Designing a minibinder against a Microvirga J domain-containing protein

An arginine on the target's first helix offers a binder two kinds of grip: a long stem to lie against and a charged tip for hydrogen bonding. The target is a J domain-containing protein from Microvirga, possibly just one domain of it. All structures and binding outcomes here come from computation, not measurement.

The target sequence is MVHILIAALNQMRDERDAAISTIATLVKERTRIRAHMTTKSRSPEKPNSLYRNVGLDENCPDFLLKAARMAYRKHFHPDVHPERDRAEAENRFKEVEAVFEKITRLRGR

The starting binder, a helical design of 71 residues, is MSEEEREEALEEAEENYKLAKEGLESEKSKIMALELYEEAKEAIKEAETSEEVLAAQIKFLKELIEVLEND

Structure prediction before any mutation:
Amino acid sequence: MVHILIAALNQMRDERDAAISTIATLVKERTRIRAHMTTKSRSPEKPNSLYRNVGLDENCPDFLLKAARMAYRKHFHPDVHPERDRAEAENRFKEVEAVFEKITRLRGR
Amino acid sequence: MSEEEREEALEEAEENYKLAKEGLESEKSKIMALELYEEAKEAIKEAETSEEVLAAQIKFLKELIEVLEND
Repeated sequence: MVHILIAALNQMRDERDAAISTIATLVKERTRIRAHMTTKSRSPEKPNSLYRNVGLDENCPDFLLKAARMAYRKHFHPDVHPERDRAEAENRFKEVEAVFEKITRLRGR
Repeated sequence: MSEEEREEALEEAEENYKLAKEGLESEKSKIMALELYEEAKEAIKEAETSEEVLAAQIKFLKELIEVLEND
């Protein structure tokens, strides 16, 4: 009886320790991958990178941000492009809108 | 079961939570990890036996692994 209980508790301790090791391994691998991506210096999620993608300063006033968004919407609108260019214009329209949506979230709107 | 054992389990849970949070990228996953950590703290505080503390620890750690794998 007692040796069975001791063995069961020790098995649980081993399971706990294995789970801790698994977490450490997963985090280490994820940190290694993230460091590699950071060394390549390409992060579309950086605030400064977002503003630069649309030609703006991160300190630009809200009225300029709104005006720029409207200008980009007009420029990339599929209707103002020849049919052969509409797919690319639509893709660019979506890409630029995604950037402005992320900027709006960063500003708390 | 001693209060030192409980305190050790709480410290270990905090350490593993902080490590997992450091490894997580999505906000959804970070929120899930926080919720799991709060639940684990309550379970460890309410445990009356060493078996109950270990069960709470194992449950929490396995849930964190799932969050990390699905992040």

That arginine is R16. The binder's third helix runs past it, from target M12 to target R30. Edits always name binder residues, and each mutant is compared with the parent, the best design so far.

The first mutant is Q57N/L64F. Q57 hydrogen-bonds to target R16, and L64 rests against target I23. The pair is predicted to be neutral, so the parent stays. The shorter N57 loses its contact and F64 only grazes I23, but new contacts elsewhere, including a salt bridge from binder E12 to R16, may compensate.

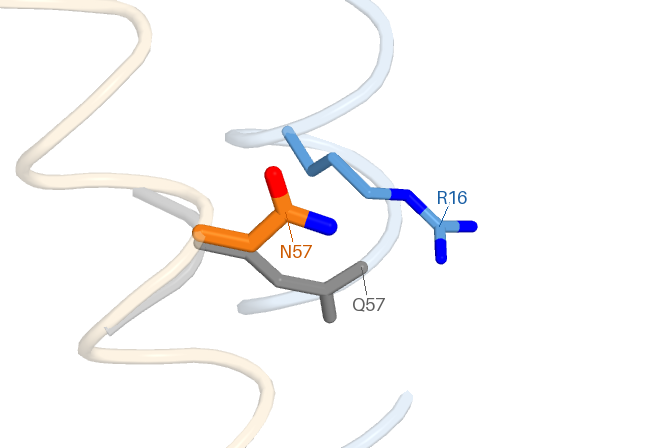
Q57N beside target R16, with the old binder overlaid on the new pose; old side chains are gray, new ones orange and target residues blue. These views use one predicted model apiece and draw its polar contacts as dashes; some don't hold up in repeat predictions, and the text doesn't count them.

In E25K/A55I/Q57F/L68I, loop residue E25 and third-helix A55 only brush target R34 and M12, respectively. Q57 bonds to target R16, and L68 lies against target I23, L26 and V27. Predicted affinity decreases sharply. No reliable pose emerges, so the cause cannot be traced.

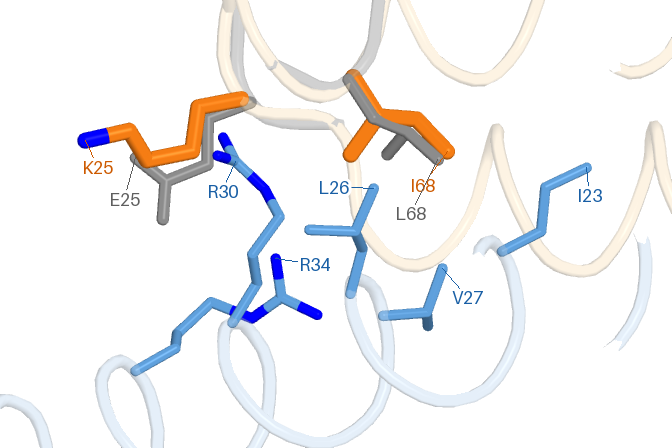
L68I and E25K, overlaid on the parent's pose, near target I23, L26, V27, R30 and R34.

E12D/A20L/I58Q/K62Q alters the first and third helices. E12 touches target I20, A20 skims target V27, I58 covers target M12, E15 and R16, and K62 pairs with E15. The calculation strongly disfavors this mutant and cannot place it with confidence. Losing a hydrophobic contact and a salt bridge together is a plausible cause.

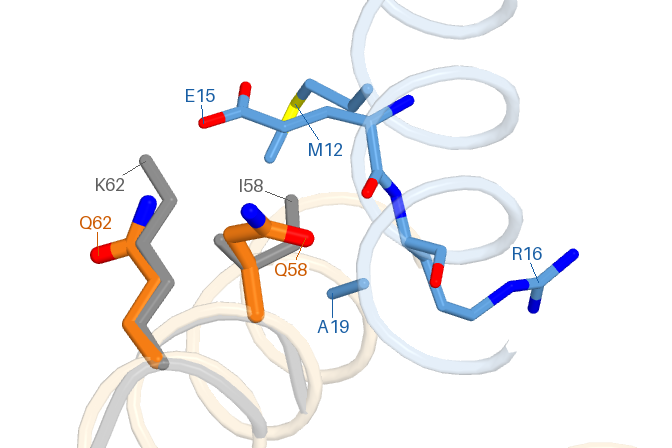
I58Q and K62Q, overlaid on the parent's pose, near target M12, E15, R16 and A19.

L68K/E69I replaces the leucine on target I23, L26 and V27 and a glutamate that hardly reaches L26. The mutant is predicted to bind much more weakly, with no dependable pose. Lysine would put a charge on a hydrophobic patch near target R30, probably a poor match.

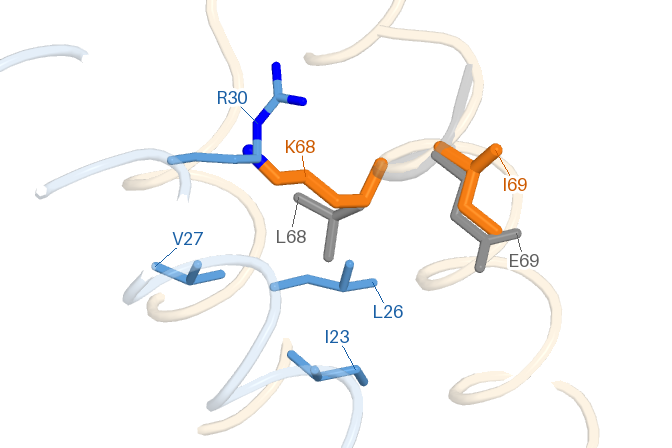
L68K and E69I, overlaid on the parent's pose, near target I23, L26, V27 and R30.

L54G/L61Y/L68I/E69L works along the third helix. L54 contacts target M12, R13 and R16, and L61 contacts target R16, A19, I20 and I23; L68 and E69 sit as before. Predicted affinity decreases. G54 scarcely meets the target, Y61 loses A19, and I68 keeps only target L26, which L69 also reaches. Thinner packing at both ends of the helix may be responsible.

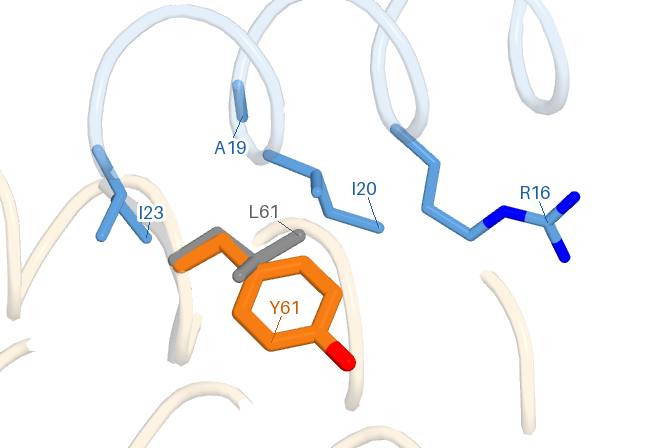
L61Y beside target R16, A19, I20 and I23.

E51Q/D71R changes E51, which touches target M12, and the terminal D71, which forms a salt bridge with target R30. The calculation disfavors it. The binder adopts a different pose, with Q51 at target T22 and L26 and R71 bonding to the backbone of target K40 and S43. Reversing the charge facing R30 may have dislodged it.

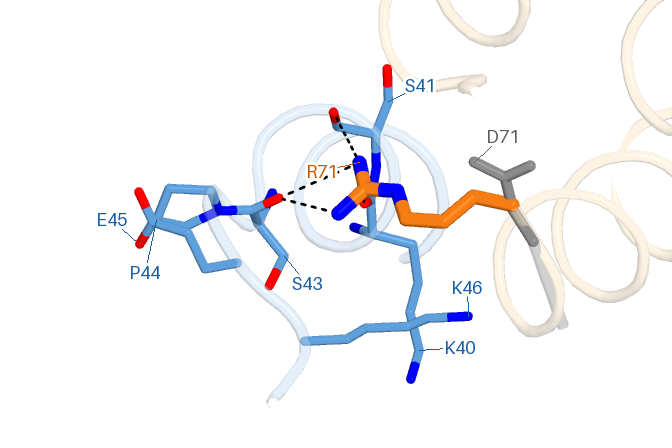
D71R near target K40 and S43 through K46, with the old binder overlaid on the new pose.

L34F/E35D/L61Y combines two second-helix positions that lack steady target contacts with the leucine lying between target R16 and I23. Predicted affinity increases, and this mutant becomes the parent. F34 settles among target F76, H81, E88, A89 and R92, while D35 hydrogen-bonds to target H75 and binder Y17 to target E88. Y61 makes the contacts it made in the earlier mutant, so the gain likely comes from engaging this second surface, where an aromatic ring can meet other rings.

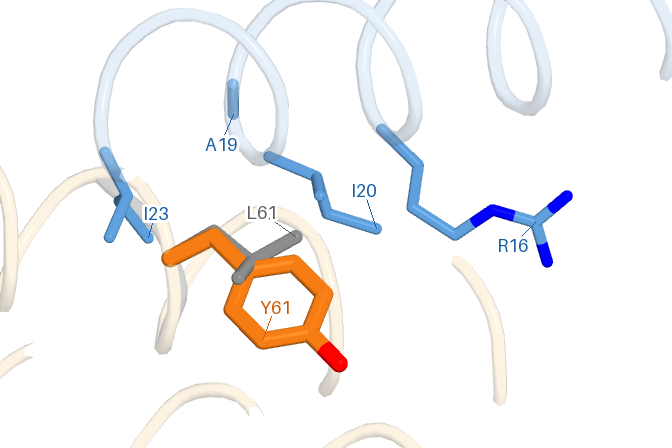
L61Y beside target R16, A19, I20 and I23, with the old binder overlaid on the new pose.

Next is E25M/F34Y/D35Y/E51D. E25 now leans on target R34, F34 occupies its pocket beside target F76, D35 bonds to target H75, and E51 touches target M12. Predicted affinity is essentially unchanged, and the parent is retained. M25, Y35 and D51 keep the same partners, while Y34 trades broad packing for a hydrogen bond to target H81. That bond and Y35's added packing against H75 may balance the losses.

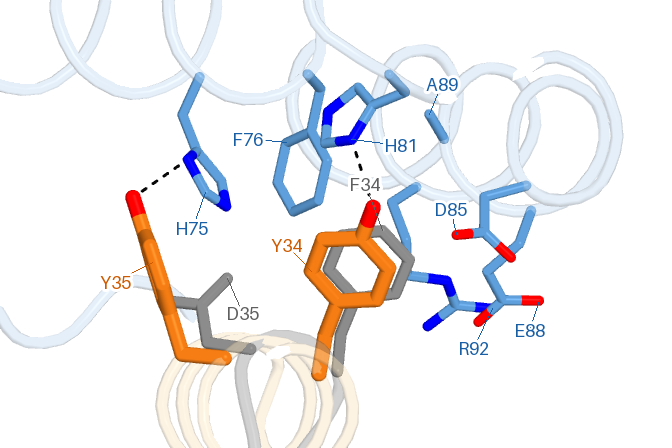
F34Y and D35Y among target H75, F76, H81, E88 and R92.

E27V/Q57I removes two polar side chains. E27, on the second helix, contacts target N53 and forms a salt bridge with target R92, though it lies near the like charge of target E95. Q57 bonds to target R16. The pair is predicted to be highly deleterious. Without a trustworthy pose, the loss cannot be assigned to either edit.

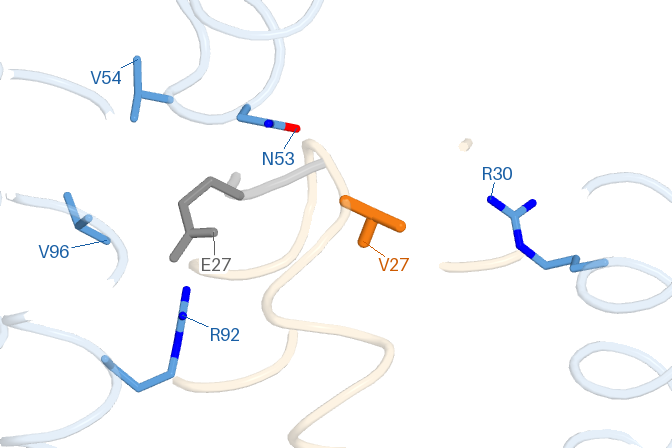
E27V, overlaid on the parent's pose, near target R30, N53, V54, R92 and V96.

In Y17F/E38P/Y61M/L68V, the old Y17 and E38 hydrogen-bond to target E88 and H81, respectively, Y61 lies over target R16, I20 and I23, and L68 spans target I23, L26 and V27. This mutant is predicted to bind more weakly. Both hydrogen bonds disappear, M61 exchanges R16 for target A19, and V68 loses V27. The missing bonds and a proline within the second helix could each contribute.

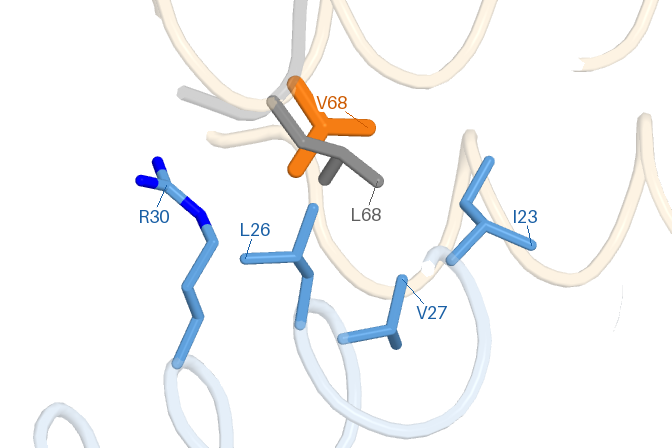
L68V beside target I23, L26, V27 and R30.

D35G/I58L/E69R/D71Y changes the aspartates paired with target H75 and R30, the isoleucine over target M12, E15 and R16, and the glutamate just reaching target L26. It is disfavored by the calculation. L58 keeps the same neighbors and R69 reaches L26, but G35 loses contact, Y71 only skims R30, and binder K62 lets go of E15. Lost polar pairings are the likely cost.

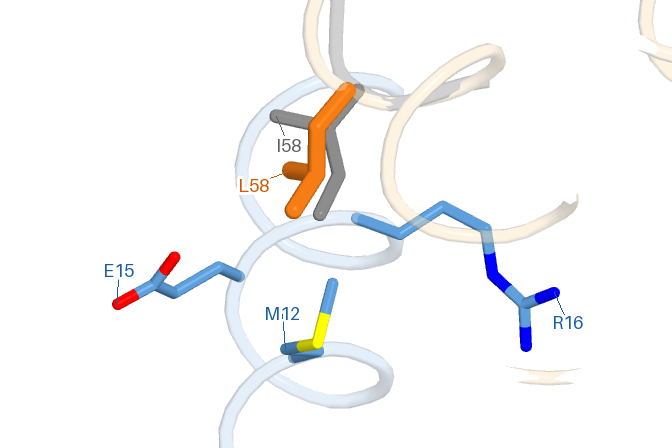
I58L beside target M12, E15 and R16.

K41Q/K45D lies farther along the second helix, where K41 forms a salt bridge with target D85 and K45 grazes target R84. The pair is predicted to be beneficial and is carried forward. Q41 still holds D85, through a hydrogen bond, and also rests against R84, while D45 forms a salt bridge with R84. Replacing two positive charges near that arginine with a neutral and a negative group probably suits this target loop.

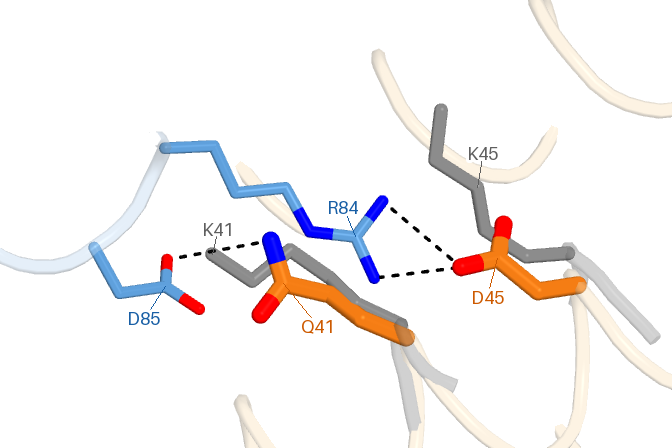
K41Q and K45D facing target R84 and D85.

E22K/F34W/I65P/L68V touches all three helices. E22 has a backbone hydrogen bond with target R34, F34 fills its pocket, I65 meets target A19, T22 and I23, and L68 covers target I23, L26 and V27. Predicted affinity decreases steeply. W34 keeps the pocket's contacts, but K22 hardly meets R34, P65 loses A19, and V68 touches only target R30. Proline may distort the third helix and loosen its hydrophobic face.

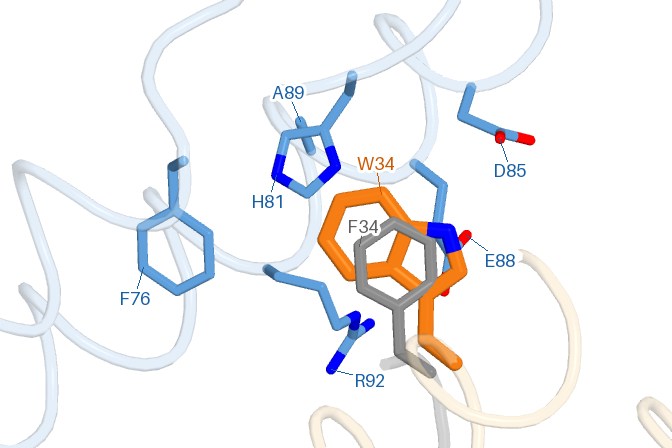
F34W among target F76, H81, D85, E88, A89 and R92.

F34H/L54M/L64V edits the pocket phenylalanine, the leucine on target M12, R13 and R16, and the leucine on target I23. Weaker binding is predicted. M54 shifts from R16 toward target L9 and V64 retains I23, but H34 makes no lasting contact, and binder Y17 loses target E88. The smaller, more polar ring seems a poor filler for the pocket.

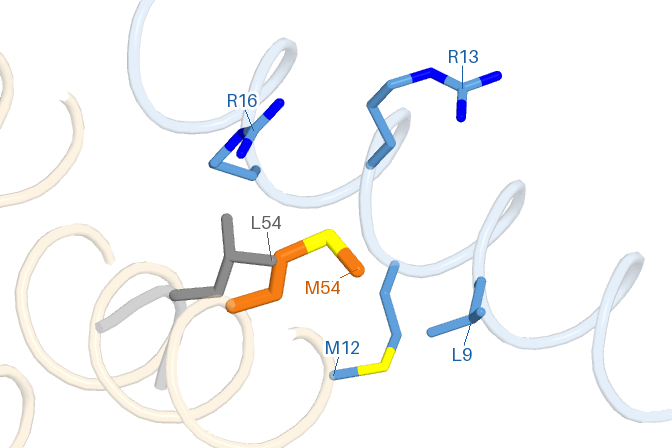
L54M beside target L9, M12, R13 and R16.

In A20D/I31Y/F34R/L64R, the old A20 skims target V27, I31 contacts target Y72, F76 and V96, F34 sits in its pocket, and L64 touches target I23. The calculation disfavors this mutant heavily. D20 has no stable partner, Y31 moves to target H75 and F76, binder R34 holds only target H81, and R64 stays on I23. Charges replacing nonpolar groups, along with reduced pocket packing, probably explain the drop.

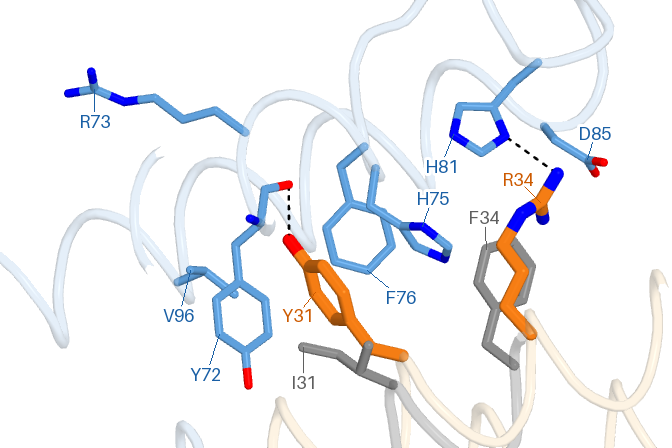
F34R and I31Y near target Y72, H75, F76, H81 and V96.

D45F/Y61F/K62L/L64M replaces the residues that form salt bridges with target R84 and E15, together with Y61 and L64, which both touch target I23. It is predicted to be deleterious. F45 still lies against R84 and F61 keeps the tyrosine's contacts, but L62 and M64 make only glancing contact. Hydrophobic side chains apparently fail to make up for the two lost ion pairs.

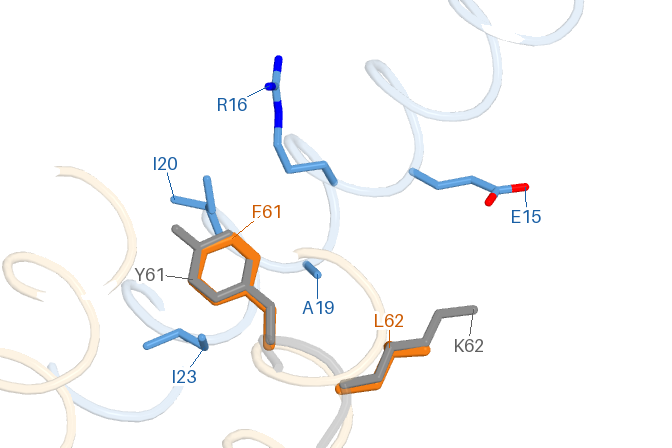
Y61F and K62L near target E15, R16, A19, I20 and I23.

F34W/E51I/I58V enlarges the pocket ring and changes two residues that contact target M12. Predicted affinity decreases greatly, and the binder's placement is uncertain. No contacts explain the result, although tryptophan at position 34 has now accompanied two large predicted losses.

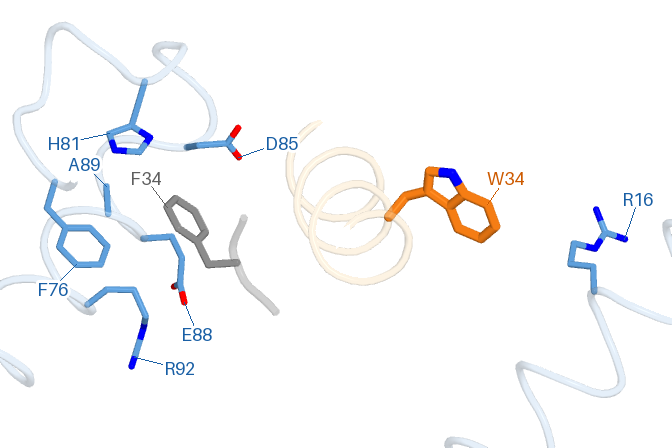
F34W, overlaid on the parent's pose, near target F76, H81, D85, E88, A89 and R92.

In K21M/E27V/E51Q/Y61A, the old K21 pairs with target E88 but sits near the positive target R92, and E27 pairs with R92 but sits near the negative target E95. E51 touches target M12, and Y61 covers target R16, I20 and I23. The mutant is predicted to bind more tightly and becomes the parent. M21 lies along R92, V27 nestles against target N53, E95, V96 and V99, Q51 adds target L9, and A61 touches only target A19. Relief of like-charge repulsion and new nonpolar packing may account for the gain. E27V and E51Q each appeared in an earlier disfavored mutant, so those losses may reflect their companion edits or the different parent.

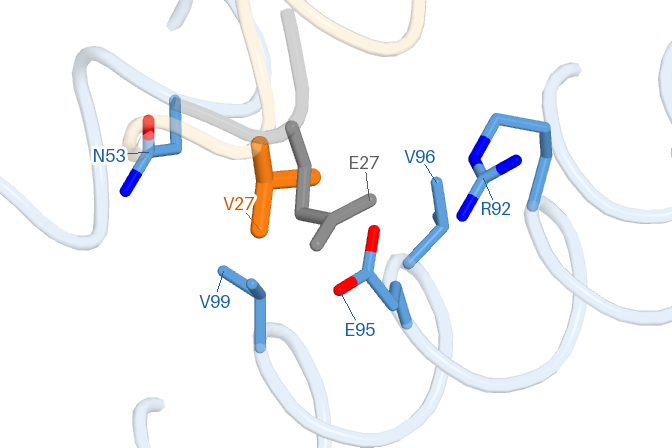
E27V among target N53, R92, E95, V96 and V99.

V27F/A61T/K62N enlarges the valine beside target V96 and the alanine on target A19, and removes the lysine paired with target E15. The calculation strongly disfavors it. F27 reaches target Y72 and F76, and T61 adds target I20 and I23, but binder I31 loses V96 and N62 loses the salt bridge. The ring may crowd its neighbors; more contacts need not mean a better fit.

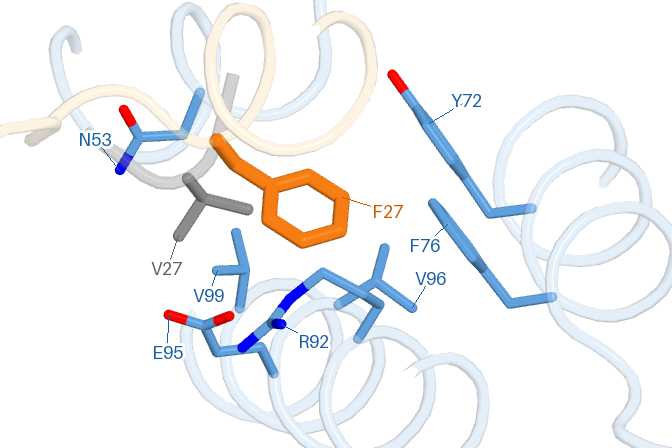
V27F among target N53, Y72, F76, R92, E95, V96 and V99.

The best design overall carries K21M/E27V/L34F/E35D/K41Q/K45D/E51Q/Y61A relative to its successive parents, with position 61 passing from leucine through tyrosine to alanine. It has a confidently modelled interface and is predicted to bind far more tightly than the starting binder.

Its sequence is MSEEEREEALEEAEENYKLAMEGLESVKSKIMAFDLYEEAQEAIDEAETSQEVLAAQIKFAKELIEVLEND

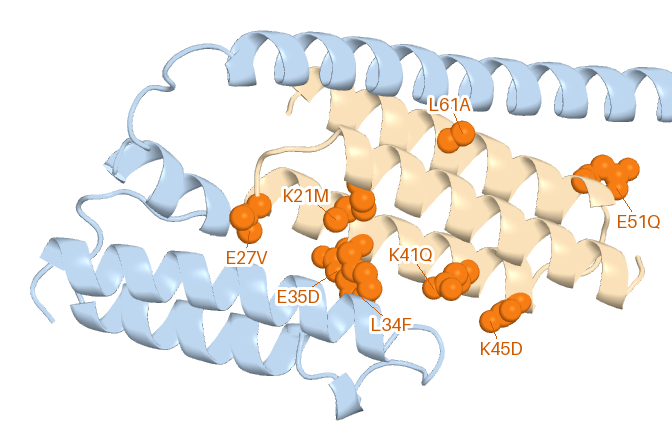
The final complex, with the target pale blue, the binder pale orange, and side chains that differ from the start as orange spheres.

The predictions favor a binder that holds two surfaces of this target, though the combined edits leave individual contributions uncertain. Along the target's first helix, they favor aliphatic side chains at binder positions 54, 58, 64, 65 and 68, especially leucine at 68, where every replacement came in a disfavored mutant. Position 61 can be as small as alanine. Polar partners complete this face: binder Q57 for target R16, binder K62 for target E15 and binder D71 for target R30.

On the second surface, the calculation favors phenylalanine at binder position 34, between target F76, H81 and R92, with tyrosine tolerated. It favors modest nonpolar side chains at 21, 27 and 31, hydrogen-bonding groups at 17, 35, 38 and 41, and an acid at 45 facing target R84. It argues against prolines or glycines in the contact helices, charges on hydrophobic patches, bulky rings at 27 or 31, tryptophan, histidine or arginine at 34, and giving up the salt bridges to target E15, R30 and R84.